How does a small helical protein get a grip on a surface that mixes charged side chains, exposed backbone and greasy patches? Every polar group it covers gives up water and needs a new partner, while every nonpolar patch calls for a side chain of matching shape. We meet that problem on CheD, a probable chemoreceptor glutamine deamidase from a Deltaproteobacteria bacterium. Nothing here has been measured at the bench: the structures and the effects on binding all come from computation.

Here is the target: MKKVLRVRISEHSVARDSERLKSFGLGSCIGLVIYDPHKKIGAMAHILLPRPANSHAREKSAKYAASAVALLIEELRKAGCNPGHLRAKMAGGANMFPRRFNPAADHRAITSASIGERNARAVRQALARRKVTLVAEEVGGEQGRTIEFNPQTGELAVYKSSGELKVL

And here is our starting binder, 68 residues long: MDIEQEMKGYFKWIKELVKRIEKLIKRLKKASEEKKKAILEMIEDLIEEIIDTTEEMKELLKYYLELL

The two are predicted to dock like this:
């Protein structure tokens, strides 16, 4: 019987063997997975914000993009994973009430990134700084998502609020 | 971005989740015993999605209040 480990907002968890990682209700949040495809161990974080509102930069929290990436990498290192093998997938980062763009008429919408867009950008930057390859993503759009990660296959199932399923 | 528009988007999403639960409850009334378990599991997942969606709303409101 598989065990489903739920990763709630601002949390992180590690899964191996028959365990699965699941995160519900991703609106503007990012569900980030980092995993070792050789060891078959993965970690997931439910990231709320790109950075703290108040500049206490040392906070160890899965709530923020850079700290979440650091936490997941460290958890995988502790689990015996090889840093050079780590790969990332992510989903979420929706704009929950987007305005339809007309670039000629709506320049402010282009320059005012949503929290979802800022989350995705911050995660990409944090992964790049740590040299972890982002191999797949399902971000942006207007729909909430629920995700489930299987460390045995490396697959991240992404369920959109429309009912659509995409496997990353 | 506009807090008002963002919260309206979350509220719309919650309304859609509630409507899906209502439809499943109607199906539950007509379901065979075998199908009842699957329908209840689907309802449970939708409730969990609502819980986490509202928690995300709450955390975003806290963040916006900190910016004021």
């Amino acid at each position: 019987m598989k065990k489903v480990l739920r990763v709630r907002i601002s949390e992180h968890s590690v899964a191996r063997d028959s365990e699965r990682l699941k995160s519900f209700g991703l609106g503007s949040c990012i569900g980030l997975v980092i995993y070792d495809p050789h060891k078959k161990i993965g970690a997931m974080a439910h990231i709320l914000l790109p950075r703290p509102a108040n500049s206490h930069a040392r906070e160890k929290s899965a709530k923020y993009a850079a700290s979440a990436v650091a936490l997941l990498i460290e958890e995988l290192r502790k689990a015996g994973c090889n840093p050079g093998h780590l790969r990332a997938k992510m989903a979420g980062g929706a704009n929950m009430f987007p305005r339809r763009f007309n670039p000629a008429a709506d320049h402010r919408a282009i320059t005012s990134a949503s929290i979802g867009e800022r989350n995705a950008r911050a995660v990409r930057q944090a992964l790049a700084r740590r040299k972890v390859t982002l191999v797949a993503e399902e971000v942006g759009g207007e729909q909430g998502r629920t995700i489930e990660f299987n460390p045995q296959t490396g697959e991240l199932a992404v369920y959109k609020s429309s009912g659509e399923l995409k496997v990353l | 971005m506009d807090i008002e528009q963002e919260m309206k988007g979350y509220f719309k999403w919650i309304k859609e989740l509630v409507k899906r639960i209502e439809k499943l409850i109607k199906r539950l009334k007509k379901a065979s015993e075998e199908k009842k378990k699957a329908i209840l599991e689907m309802i449970e997942d939708l409730i969990e999605e609502i819980i986490d969606t509202t928690e995300e709303m709450k955390e975003l409101l806290k963040y916006y209040l900190e910016l004021l």

The binder presents two helices. The first lays Y10 and W13 against the target's G27 and M96. The second runs a row of acidic residues from the target's K22, F24 and R6 toward its G27–C29 loop, and ends with tyrosines on the target's I115. We compare each design with the parent sequence, meaning the best one so far.

We begin on the second helix with E49→D + D52→F, and there is reason to expect weaker binding. The shorter D49 gains hydrogen bonds to the target's T146 and G25 backbone. F52 spreads over the target's V7, R8, S23 and F24, but gives up the salt bridge to R6. The added contacts apparently do not pay for the changes, though we cannot blame either mutation alone.

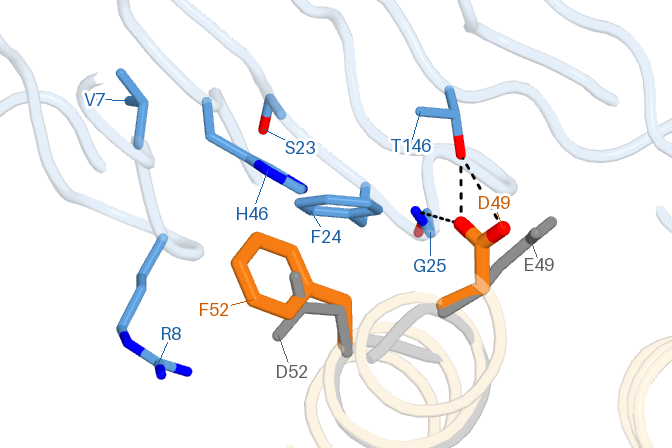
D52→F and E49→D near the target's R8, F24, G25 and T146, with old side chains gray, new ones orange and target residues blue. These views use one predicted model apiece and draw its polar contacts as dashes; the text counts only contacts that most of the models share.

The Y10→K + E48→R variant is predicted to bind far more weakly than the parent sequence. The model cannot place it reliably, so we reason from the old contacts. Y10 hydrogen-bonded to the target's S28 and lay against M96, while E48 paired with the target's R6. Losing the ring and facing arginine with arginine could both be costly.

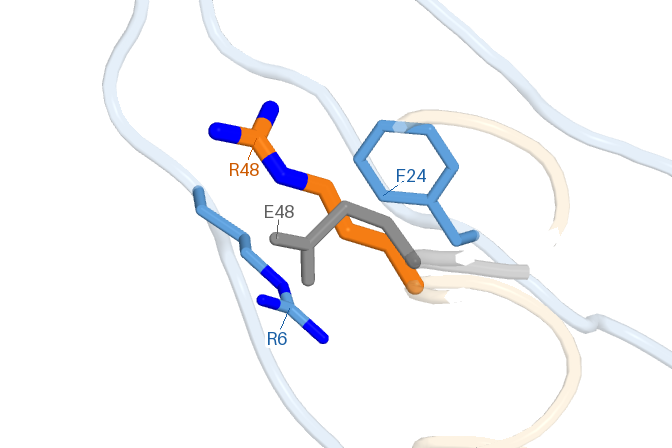
E48→R beside the target's R6 and F24.

E56→D + Y63→W, both on the second helix, is expected to lower affinity. E56 accepted hydrogen bonds from the backbone of the target's G27, S28 and C29, a natural nest for a carboxylate. Aspartate, one carbon shorter, bonds to the target's H46 instead. W63 finds the target's R51 backbone but leaves I115. Either rearrangement might matter.

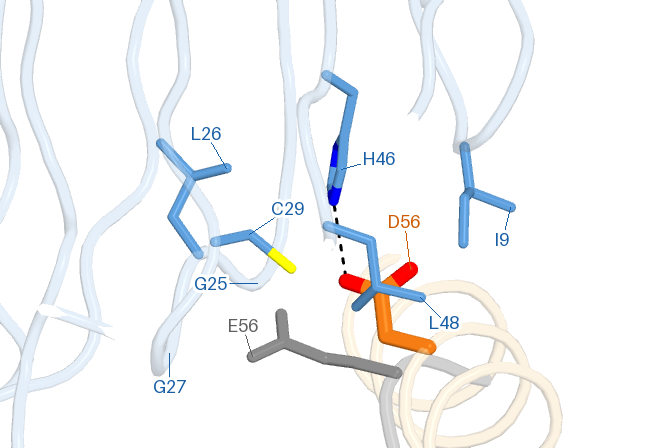
E56→D with the target's G27, C29, H46 and L48.

With Q5→E + Y64→I, the complex is likely looser. On the first helix, position 5 rests on the target's F97 before and after. On the second, isoleucine fails to keep the tyrosine's contact with the target's I115. That lost reach is a plausible cause, although the new charge may contribute.

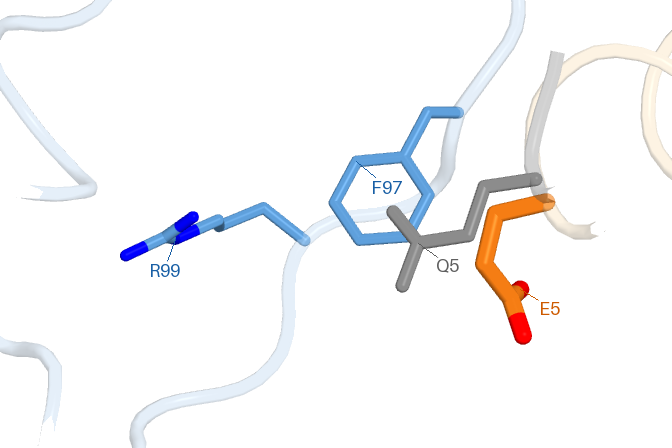
Q5→E near the target's F97 and R99.

The D45→Q + E59→V change seems to hurt predicted binding badly. No trustworthy placement emerges, so the new contacts are unknown. In the parent sequence, D45 pairs with the target's K22 and E59 with its K63, and this design neutralizes both acids at once.

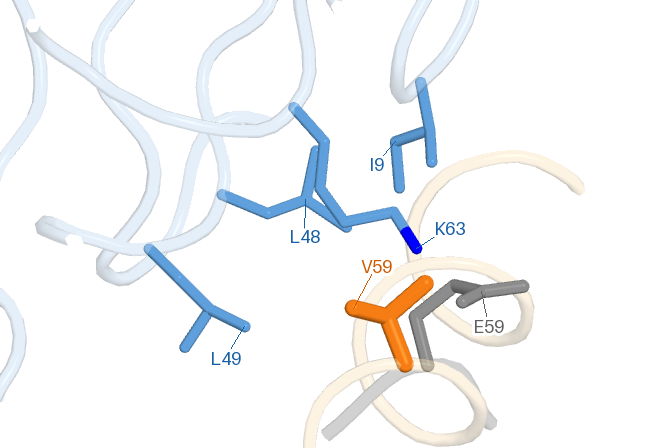
E59→V among the target's I9, L48, L49 and K63.

Under D52→A + L67→M, computed affinity holds about steady, and we keep the parent sequence. Alanine loses the salt bridge to the target's R6 but still touches F24, while position 67 only grazes the target's A53 either way. So that bridge looks dispensable, and its loss alone probably does not explain the phenylalanine design.

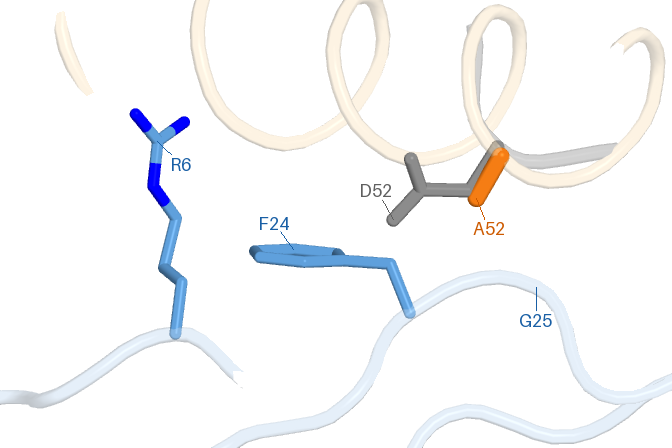
D52→A with the target's R6, F24 and G25.

For Y10→M + E56→D, we have grounds to expect weaker binding. Methionine cannot reproduce the tyrosine's hydrogen bonds to the target's S28, and it loses contact with M96. D56 again turns to the target's H46. Both helices thus surrender their original hydrogen bonds to the same loop.

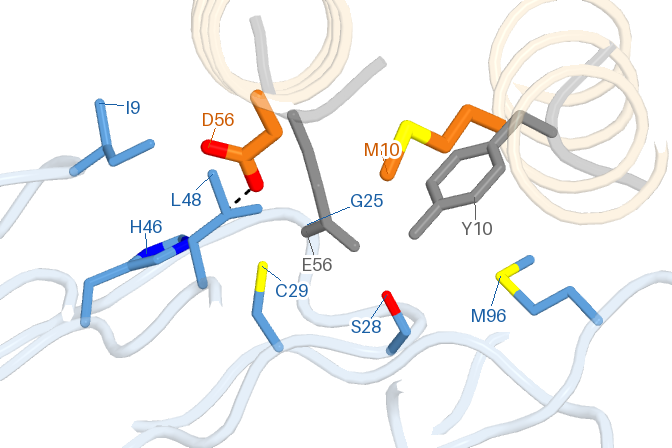
E56→D and Y10→M around the target's S28, C29, H46 and M96.

The D45→E + E56→D variant binds about as well as the parent sequence in the model, and does not replace it. E45 preserves the salt bridge to the target's K22, and D56 once more trades the loop backbone for H46. Aspartate at 56 can therefore be tolerated. That shifts suspicion toward its earlier partners, W63 and M10, unless E45 is compensating here.

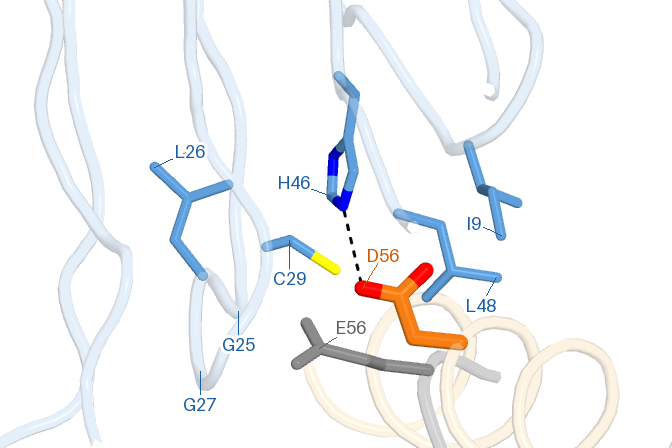
E56→D near the target's I9, G27, C29 and H46.

Y10→F + E49→R is expected to lower affinity sharply. The model finds no convincing arrangement for this pair. Phenylalanine lacks the hydroxyl that can bond to the target's S28, and arginine puts a long, positive side chain where E49 skimmed the target's F24, G25 and T146. We cannot separate those effects.

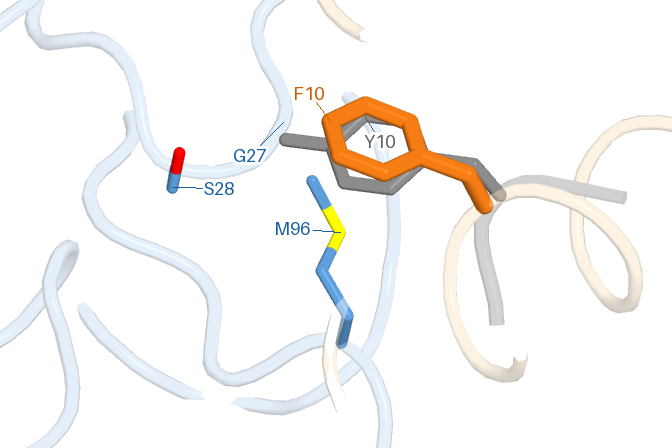
Y10→F with the target's G27, S28 and M96.

The complex bearing Y10→A + E56→L is likely looser than that of the parent sequence. Alanine makes no lasting contact, and leucine touches the target's C29 and L48 but has no polar group for the loop backbone. The binder shifts, and its W13 leaves the target's G25, L26 and G27. Nonpolar contact seems a poor substitute at this loop.

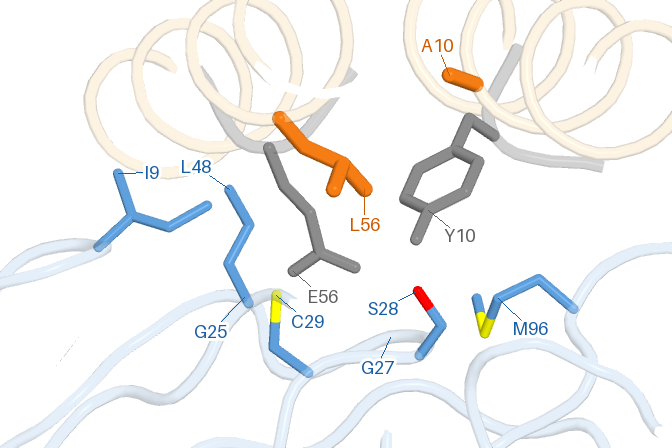
E56→L and Y10→A near the target's S28, C29, L48 and M96.

The W13→Y + V18→E change, on the first helix, seems to help predicted binding. Tyrosine keeps the tryptophan's contacts with the target's G25, M96, G144 and S161, lets go of L26 and G27, and adds a hydrogen bond to the R145 backbone. The binder's E16 and E49 also gain hydrogen bonds, to the target's S161 and T146 respectively. A smaller ring with a hydroxyl may suit this backbone-lined spot. Position 18 stays off the interface, though it could act indirectly. This design becomes the parent sequence.

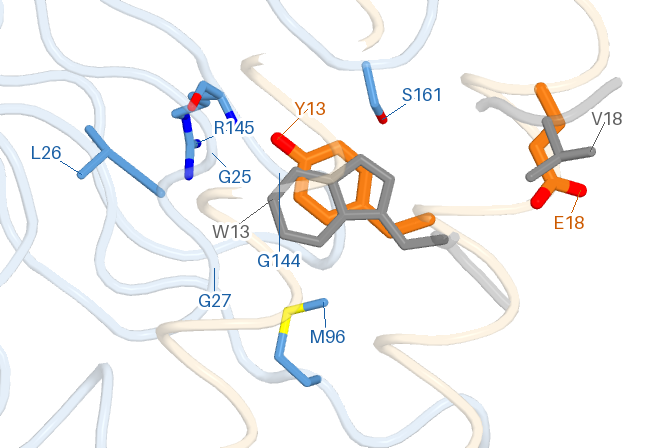
W13→Y and V18→E, with the target's G25, M96, G144, R145 and S161.

Under E6→V + L60→F, modelled affinity goes down. On the first helix, valine only brushes the target's F97, where glutamate sat against it. On the second, F60 extends beyond the target's L48 to S28, L49 and I115, while the binder's Y10 and E56 lose their hydrogen bonds to the S28 side chain. The larger ring may be crowding them.

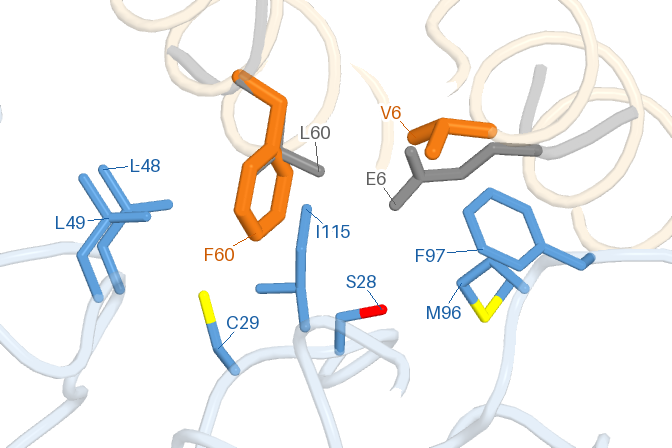
L60→F and E6→V near the target's S28, L48, F97 and I115.

There is reason to expect that D45→N + L67→M weakens binding. Asparagine resembles aspartate but is neutral, and it loses the salt bridge to the target's K22 and most of the contact with F24. M67 drifts off the target. Since that methionine was tolerated earlier, the missing charge is the likelier cause.

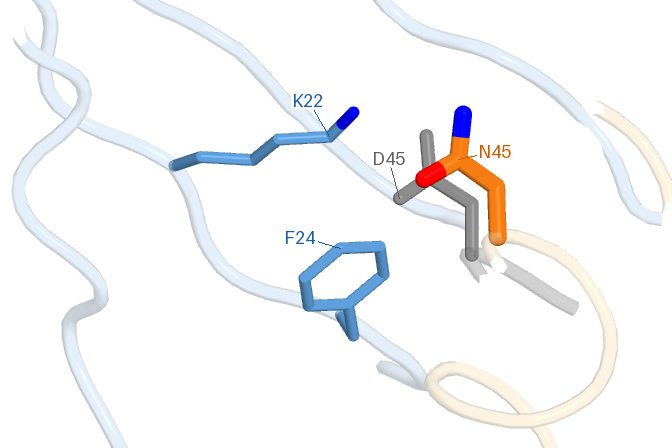
D45→N beside the target's K22 and F24.

The R20→K + D45→Q variant is also predicted to be a weaker binder than the parent sequence. Lysine, on the first helix, retains the hydrogen bond to the target's S161 backbone. Glutamine still reaches the target's K22, but with a hydrogen bond in place of a salt bridge. Again, position 45 appears to favor a charge.

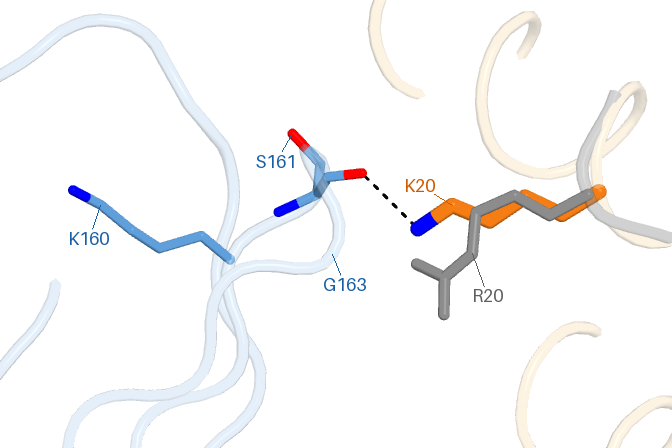
R20→K with the target's K160, S161 and G163.

L40→I + D52→E, on the second helix, is expected to raise affinity. Position 40 makes no sustained contact before or after. The longer E52 keeps the target's R6 and F24, and now reaches R8 and hydrogen-bonds to the I9 backbone. Across the interface, the binder's L17 settles on the target's S161, and R20 bonds to the K160 backbone. Extra reach with the same charge is a plausible explanation, and we carry both mutations into the new parent sequence.

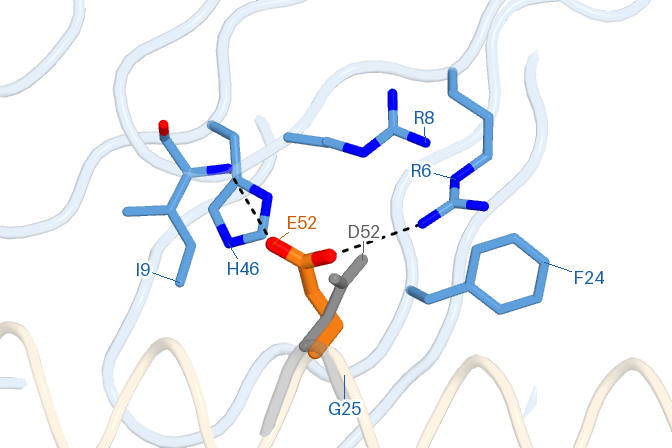
D52→E among the target's R6, R8, I9 and F24.

With I3→L + E49→V, the complex is likely much looser. Position 3 remains away from the target. Valine touches the target's F24 but cannot hydrogen-bond to T146, and the binder's Y13, E16 and L17 lose interactions with the target's R145 and S161. E49 may help seat the neighboring helix as well as its own.

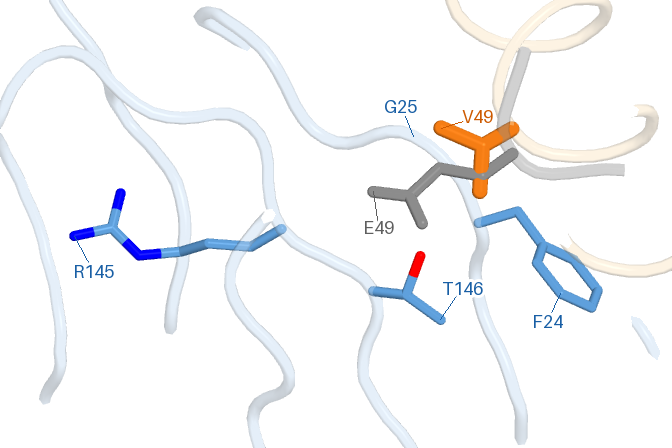
E49→V near the target's F24, G25, R145 and T146.

The D2→E + K36→A change seems to do essentially nothing to predicted binding. E2, near the binder's amino terminus, makes fuller contact with the target's F97, while R20 loses its bond to the target's K160 backbone. Position 36 lies outside the interface. The parent sequence stays.

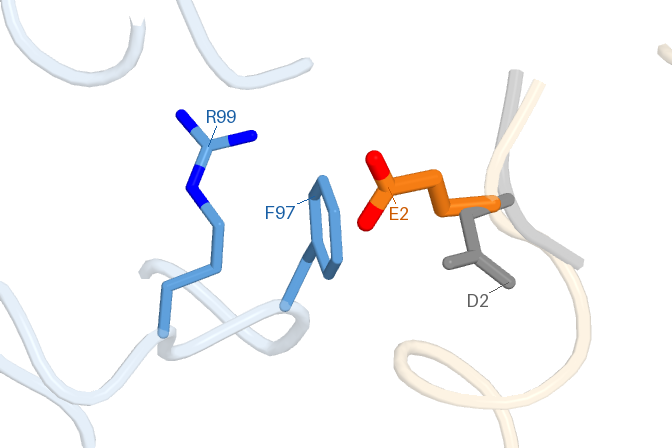
D2→E beside the target's F97 and R99.

The best design therefore carries W13→Y + V18→E + L40→I + D52→E. It is predicted to bind far better than the starting binder, with a confidently modelled interface.

Its sequence is: MDIEQEMKGYFKYIKELEKRIEKLIKRLKKASEEKKKAIIEMIEDLIEEIIETTEEMKELLKYYLELL

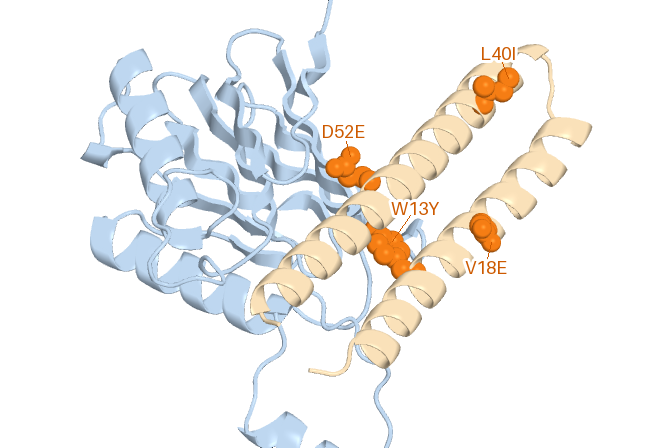
The whole final complex, with the target pale blue, the binder pale orange and the side chains that differ from the start as orange spheres.

So what does this target want? Because the mutations came in pairs, our answer is an inference. On the first helix, the predictions favor tyrosines that combine packing with hydrogen bonding: Y10 at the target's S28 and M96, and Y13 at its R145 backbone. The binder's E16, L17 and R20 support them around the target's S161.

On the second helix, they favor acids with suitable reach: aspartate or glutamate at 45 for the target's K22, E48 for R6, E49 for T146, and E52 for R6 and the I9 backbone. Position 56 suits an acid too, with glutamate fitting the target's G27–C29 loop. Beyond it, they favor keeping the binder's E59 and L60 on the target's L48, and Y63 and Y64 on I115.

They argue against replacing Y10, neutralizing position 45, putting positive charge into the acidic row, or adding a bulky ring at 52 or 60. Above all, they discourage trading a well-placed hydrogen bond for more nonpolar contact.